The binder covered a surface of the molybdopterin synthase sulfur carrier subunit where exposed strands lay between neighboring loops and the protein's C-terminal tail. Nonpolar and aromatic side chains lined this patch, with charged and polar groups along its edges.

Target sequence: MFAIICHPHALWGLSPRENLAVKVPRSLTAALRQVSVLYFARSAELAGLRSEALWVPRQVTARQLWEEIVKAHPRLAVIRDQVVFAVRQEYVLLGDQLLVLQPGDEVAIIPPISGG

Starting binder sequence: PGPDISAEELERVLKYIYKIAKNVKDPEKKRPLRPQLRSMLKGYKKKAKTPEARRLIEAILSA

Backbone model:
Amino acid sequence: MFAIICHPHALWGLSPRENLAVKVPRSLTAALRQVSVLYFARSAELAGLRSEALWVPRQVTARQLWEEIVKAHPRLAVIRDQVVFAVRQEYVLLGDQLLVLQPGDEVAIIPPISGG
Amino acid sequence: PGPDISAEELERVLKYIYKIAKNVKDPEKKRPLRPQLRSMLKGYKKKAKTPEARRLIEAILSA
Repeated sequence: MFAIICHPHALWGLSPRENLAVKVPRSLTAALRQVSVLYFARSAELAGLRSEALWVPRQVTARQLWEEIVKAHPRLAVIRDQVVFAVRQEYVLLGDQLLVLQPGDEVAIIPPISGG
Repeated sequence: PGPDISAEELERVLKYIYKIAKNVKDPEKKRPLRPQLRSMLKGYKKKAKTPEARRLIEAILSA
């Protein structure tokens, strides 16, 4: 029932651009970007999936982006100091590097494999 | 870190890392592998039991 609506008040239908107040406020979605988060190896086990789309603030430090991902998957906190973090296929330190995200940007969580 | 990563998942990880390493084409902006990643690849190498995985690791280390 979502795409038929010529009328702006689609009941429970959700569109970030059109469904203004029901689930996600328009001002909030304008401040957010939906990124593709990829989980590998141990991080996929901790997250319970290999990939997902996640709404995150458009402008964040790498540390803040990690914190948003951990909010979605709290178990990831256990590997924080071990992961390699990549955004748009570039390695980034989990620190104060400022990121400006675009829709569909790719974020990868690449953990070590234990082997000592 | 899990000691029992499947061969399929290991190859998935390595293919992604290789794609990142291969896609840096601007010589002025080419990024060396981070020390953490180099340490991870040593661990991956210990777990690599297929020729495909070993080949990918060597390709990444040469990039």

The 63-residue minibinder presented two helices. The first ran past target F40, I110 and Q89, while the second reached target Y91, V84 and the tail from P111 onward. All structures and binding outcomes described here are computational estimates, and none has been measured. Mutations always refer to the binder, and each variant was built on and compared with the current lead, initially the starting design.

## Variant 1: the N-terminus and first helix

In P1->V + I5->F + V13->A, the proline had made no steady target contact, I5 had rested on target I113, and V13 on target F40. Predicted binding was weaker, and the starting design remained the lead. F5 lay against target A41 and R42 instead, while A13 still reached F40. Leaving I113 or shrinking the side chain beside F40 may have cost nonpolar packing, but the mutations were not separated.

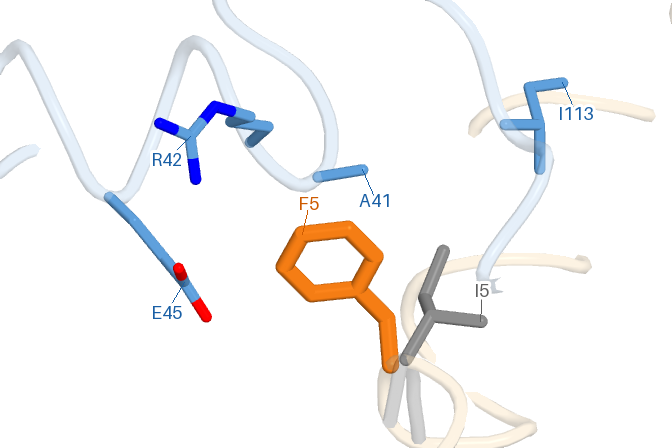
I5->F near target A41, R42, E45 and I113, with the old side chain gray, the new one orange and target residues blue. The close-ups each come from a single predicted structure, whose polar contacts are dashed; the text goes by what most predictions agree on, which may be fewer bonds.

## Variant 2: along the second helix

K29->M + M40->I + K47->A changed a lysine with no steady contact, a methionine lying against target V84, I110, P111 and P112, and a lysine touching target I113. The predicted effect was positive, and this variant became the current lead. I40 retained V84 and both prolines, A47 only grazed I113, and M29 had no steady partner. The more rigid isoleucine may have suited this nonpolar patch, although credit could not be assigned to any one mutation.

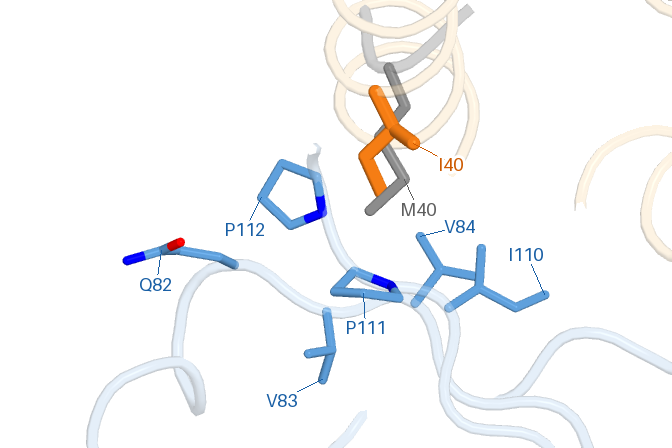
M40->I beside target V84, I110, P111 and P112.

## Variant 3: positions 16, 36 and 46

Y16->Q + Q36->E + K46->N involved both helices. Y16 had covered target L38, F40 and A108 and hydrogen-bonded to E106. Q36 had bonded to the backbone of target Q82 and V83 and touched V84, while K46 had no steady contact in the current lead. Predicted binding was much weaker, and no reliable bound arrangement emerged. Plausibly, glutamine could not replace the broad aromatic ring, and glutamate could not donate hydrogen bonds to the backbone.

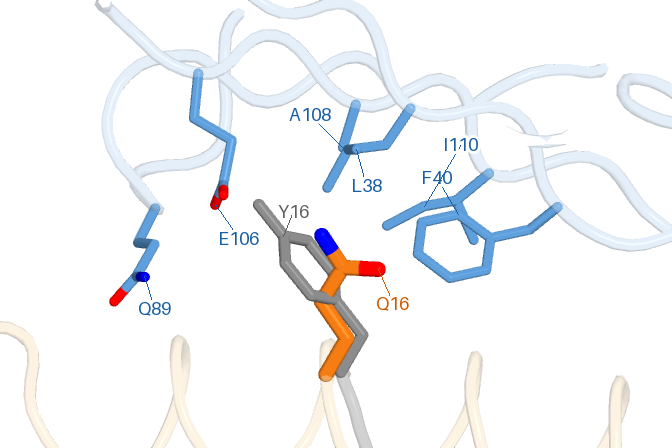
Y16->Q, with the variant laid onto the earlier design's pose, near target L38, F40, E106 and A108.

## Variant 4: an arginine and a tyrosine

Before R12->Q + Y44->F, R12 had hydrogen-bonded to the backbone of target Y39 and R50 and leaned on F40, despite the nearby positive charge of R50. Y44 had bonded to the backbone of target P111 and touched I113. The pair was predicted to be highly damaging. F44 kept only I113, Q12 made no steady contact, and binder E8 and E9 lost their holds on target R50 and A41, respectively. Glutamine probably lacked the reach to sustain this polar network, though the tyrosine hydroxyl had gone too.

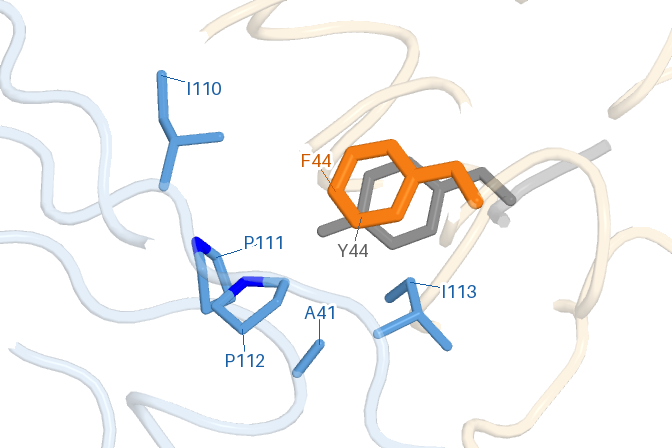
Y44->F near target P111, P112 and I113.

## Variant 5: positions 9, 12 and 44

E9->L + R12->Q + Y44->M altered those two residues along with E9, which had formed a salt bridge with target R50 and a hydrogen bond to the backbone of A41. The predicted effect was strongly negative, and the binder could not be placed with confidence. The side chain of leucine can make neither of those bonds, which may have compounded the loss of R12.

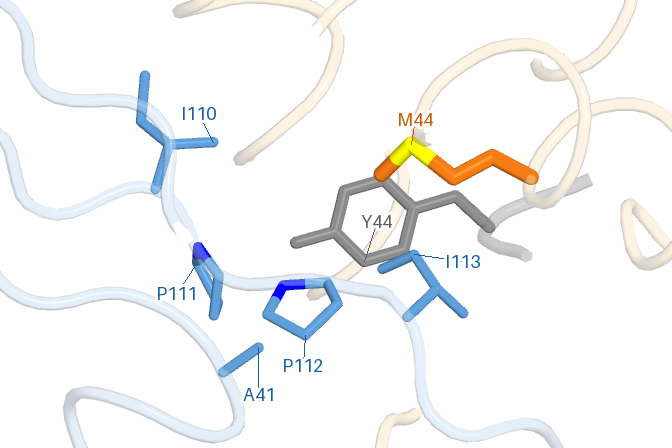
Y44->M near target I110, P111 and I113.

## Variant 6: the C-terminus

A63->Q replaced the binder's terminal residue, which had no steady contact with the target. It was predicted to be tolerated, with essentially no change, and the current lead was retained. Q63 also stayed clear of the target, which likely explained the indifference.

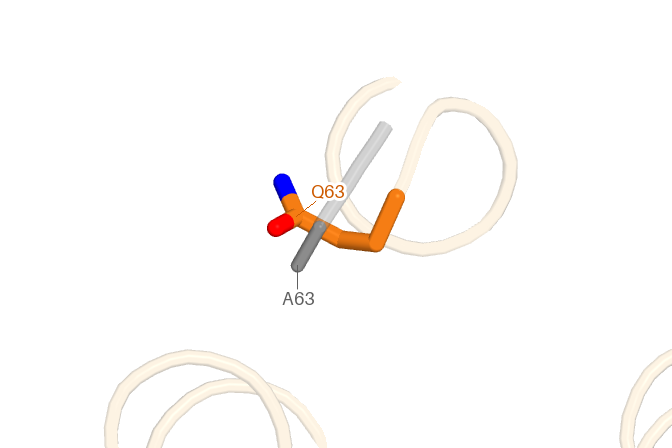
A63->Q, with no target residue close enough to be drawn.

## Variant 7: positions 12, 40 and 44

R12->N + I40->A + Y44->K replaced the arginine beside target Y39 and R50, the isoleucine on target V84, P111 and P112, and the tyrosine bonded to P111. Predicted binding became far weaker. The binder shifted, leaving N12 scarcely in reach of target F40 and both A40 and K44 against I113. Shortening side chains on both helices probably removed support for the original placement.

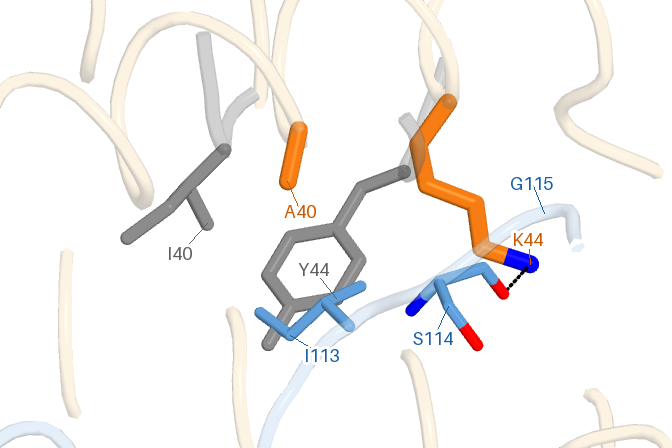
Y44->K and I40->A near target I113, S114 and G115, with the old binder laid onto the new pose.

## Variant 8: positions 25 and 43

In K25->I + G43->A, the lysine had only brushed target E90, and the glycine had only brushed target I113. The combination was predicted to be severely damaging. I25 had no steady contact, A43 still grazed I113, and binder Q36 lost its contacts with target V83 and V84. These modest changes did not explain the size of the effect.

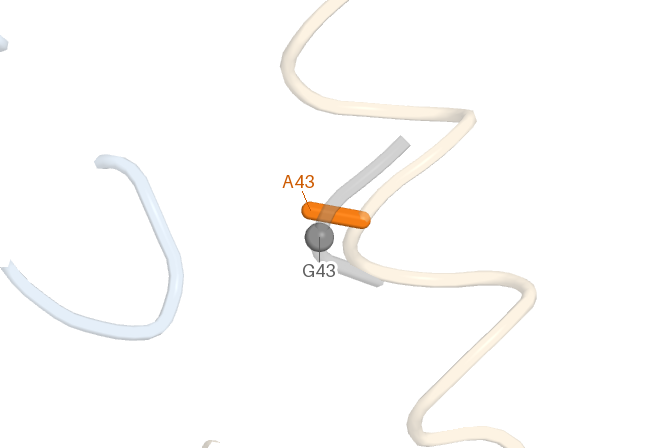
G43->A, shown without target residues because none is close enough.

## Variant 9: positions 3, 16 and 17

P3->A + Y16->W + I17->E changed a proline touching target I113, the tyrosine over target L38 and F40, and an isoleucine against target I110. The predicted effect was negative and large. A3 lost contact, whereas W16 kept a bond to target E106 and reached A86 and I110. E17 hydrogen-bonded to target Y91, but binder Q36 and Y44 lost their bonds to the target backbone. A charge in a nonpolar position, or the larger ring, may have displaced the second helix.

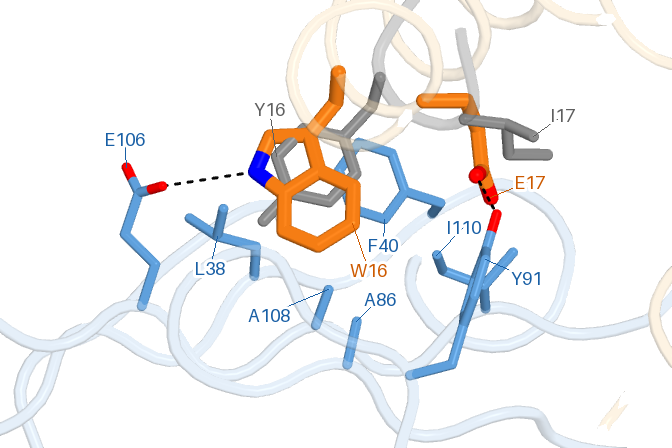
Y16->W and I17->E among target L38, F40, Y91, E106 and I110.

## Variant 10: positions 12, 33 and 36

R12->W + L33->F + Q36->V replaced two residues that had bonded to the target backbone, together with L33, which had rested on target Y91, V92 and L93. Predicted binding was substantially weaker. F33 kept the same partners, but W12 found no steady contact, and V36 touched target V84 without hydrogen bonding. Some new packing appeared elsewhere, apparently too little to offset the lost polar contacts.

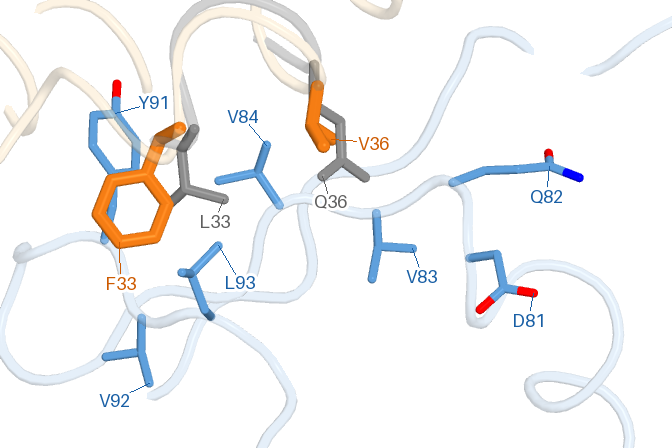
Q36->V and L33->F near target Q82, V83, V84, Y91 and L93.

## Variant 11: leucine 37

L37->S substituted a small polar residue for a leucine that had lain against target Y91. This mutation was predicted to be damaging. S37 hardly reached the ring, and neighboring binder Q36 lost its contacts with target Q82, V83 and V84. The leucine therefore seemed both to cover Y91 and to help seat the second helix.

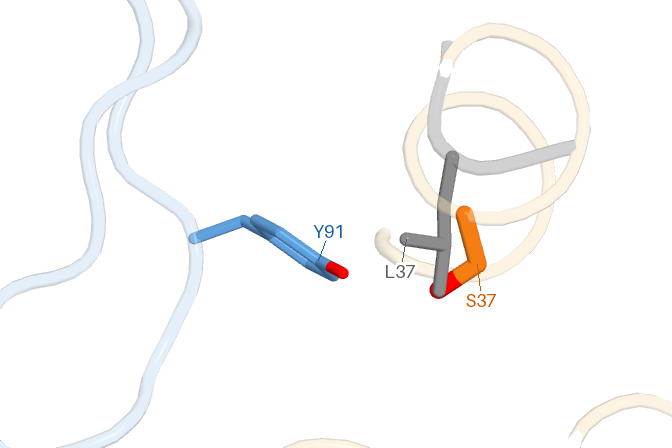
L37->S beside target Y91, with the old binder laid onto the new pose.

## Variant 12: isoleucine 20

I20->Y enlarged a residue that had fitted against target Q89 and Y91. On its own, it had a strongly negative predicted effect. Y20 touched target E90 and Y91, while binder Y16, K19 and Q36 lost contacts with target E106, Q89 and Q82, respectively. The ring was probably too bulky for this site and disturbed both helices.

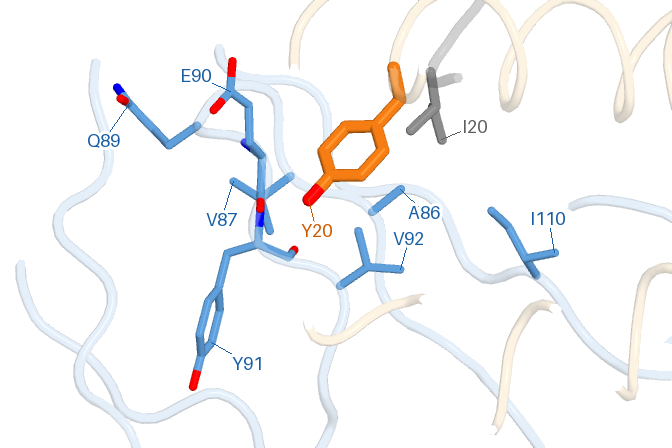
I20->Y near target A86, Q89, E90 and Y91.

## Variant 13: alanine 47

A47->W put a large ring where alanine had made only glancing contact with target I113. Predicted binding was weaker. W47 did pack against I113, but binder Q36 lost its bond to the backbone of target Q82. Accommodating the ring may have nudged the helix out of position.

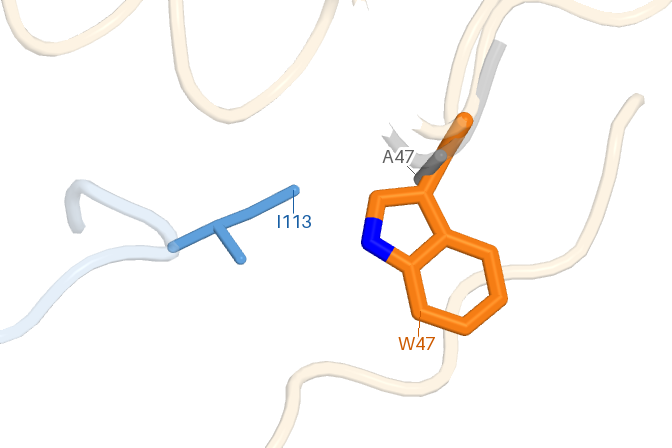
A47->W beside target I113.

## Variant 14: glutamine 36

Q36->R lengthened the side chain that had bonded to the backbone of target Q82 and V83 and touched V84. The mutation was predicted to be advantageous, and the variant took over as the current lead. R36 kept the V83 bond and V84 packing and now bonded to the backbone of target D81. Arginine's reach and hydrogen-bond donors likely suited the carbonyls of this loop, consistent with the poor showing of the variants carrying glutamate or valine here.

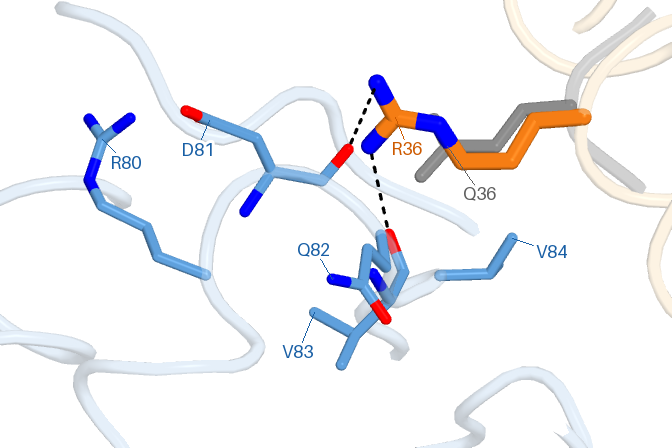
Q36->R alongside target D81, Q82, V83 and V84.

## Variant 15: positions 13, 40 and 47

In V13->F + I40->V + A47->R, V13 had touched target F40, I40 had sat among target V84, I110, P111 and P112, and A47 had skimmed target I113. Predicted binding was much weaker. In a shifted pose, F13 extended to target I110 and P111, V40 moved to I113, and R47 just reached S114. The phenylalanine may have intruded on the patch that I40 had occupied, pushing the second helix aside.

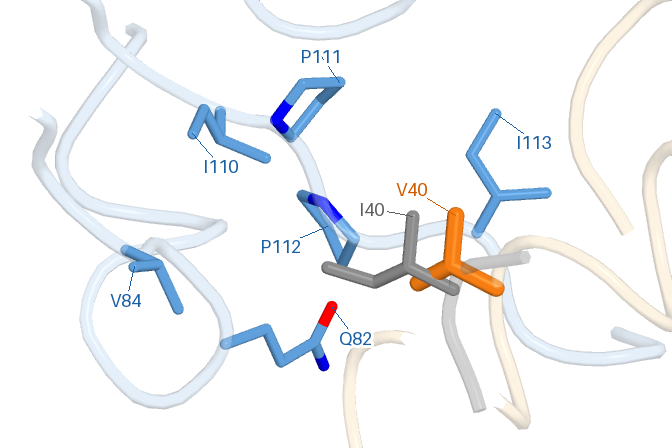
I40->V near target V84, I110, P111, P112 and I113.

## Variant 16: positions 17 and 44

I17->L + Y44->P changed the isoleucine on target I110 and the tyrosine that had touched target I113 and bonded to the backbone of P111. Predicted binding was stronger, making this the current lead. L17 spanned target V84 and I110, and P44 kept I113 without the hydrogen bond. Binder V13 and I20 also gained contacts with target I113 and V84, respectively, suggesting closer nonpolar packing. Since the tyrosine proved dispensable here, the loss of R12 became the likelier common problem in variants 4, 5 and 7.

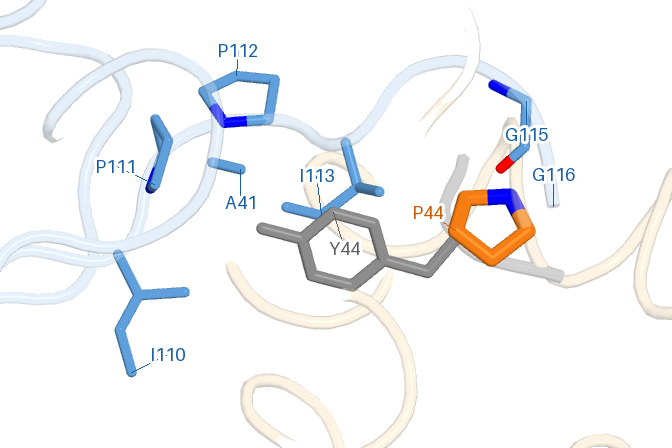
Y44->P near target P111, P112, I113, G115 and G116.

## Variant 17: positions 17 and 32

L17->I + P32->L restored isoleucine where leucine had touched target V84 and I110, and replaced a proline lying on target Y91 and L93. The pair was predicted to be tolerated, with no clear gain or loss, so the current lead stood. I17 retained only I110, and L32 only L93. Either aliphatic residue seemed acceptable at position 17, hinting that Y44->P had contributed to the preceding gain, although no variant isolated it.

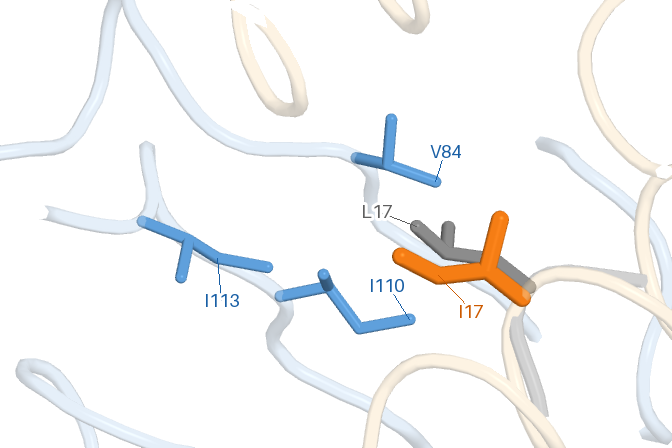
L17->I beside target V84, I110 and I113.

## What the target favored

The best design was variant 16, which carried I17->L + K29->M + Q36->R + M40->I + Y44->P + K47->A. Its interface was modelled with confidence, and its predicted binding was far stronger than that of the starting design.

Final binder sequence: PGPDISAEELERVLKYLYKIAKNVKDPEMKRPLRPRLRSILKGPKKAAKTPEARRLIEAILSA

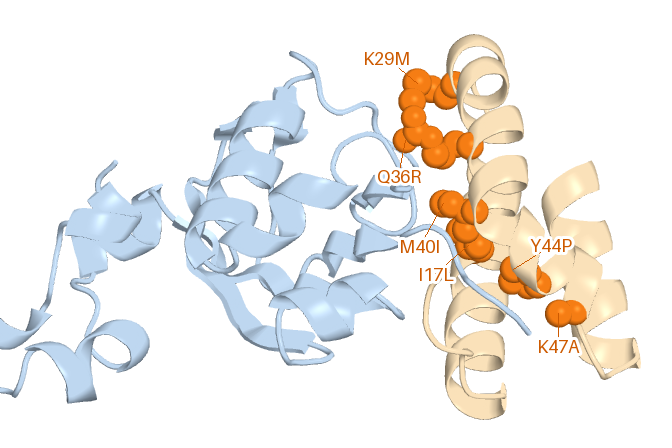
The whole final complex, with the target pale blue, the binder pale orange and side chains that differ from the start shown as orange spheres.

The predictions favored a nonpolar center built from moderately sized binder side chains: V13 on target F40, leucine or isoleucine at 17 on target I110, I20 and L37 toward target Y91, and I40 against target V84, P111 and P112. Binder Y16 supplied the aromatic cover for target L38 and F40 while bonding to E106. Along the target's tail, compact residues such as binder P44 and A47 sufficed.

At the edges, the predictions favored long side chains able to hydrogen-bond to the target backbone. Binder R36 served this role at target D81 and V83, and binder R12 at target Y39 and R50, with binder E9 pairing with R50 nearby. Every variant lacking R12 was predicted to bind far more weakly, though each carried other mutations.

The clearest changes to avoid were large rings at binder positions 20 and 47 and a small polar residue at 37. Combined mutations also cautioned against negative charge at 17 or 36 and against shrinking I40. An added contact was of little predicted value when it came at the expense of those already holding the helices in place.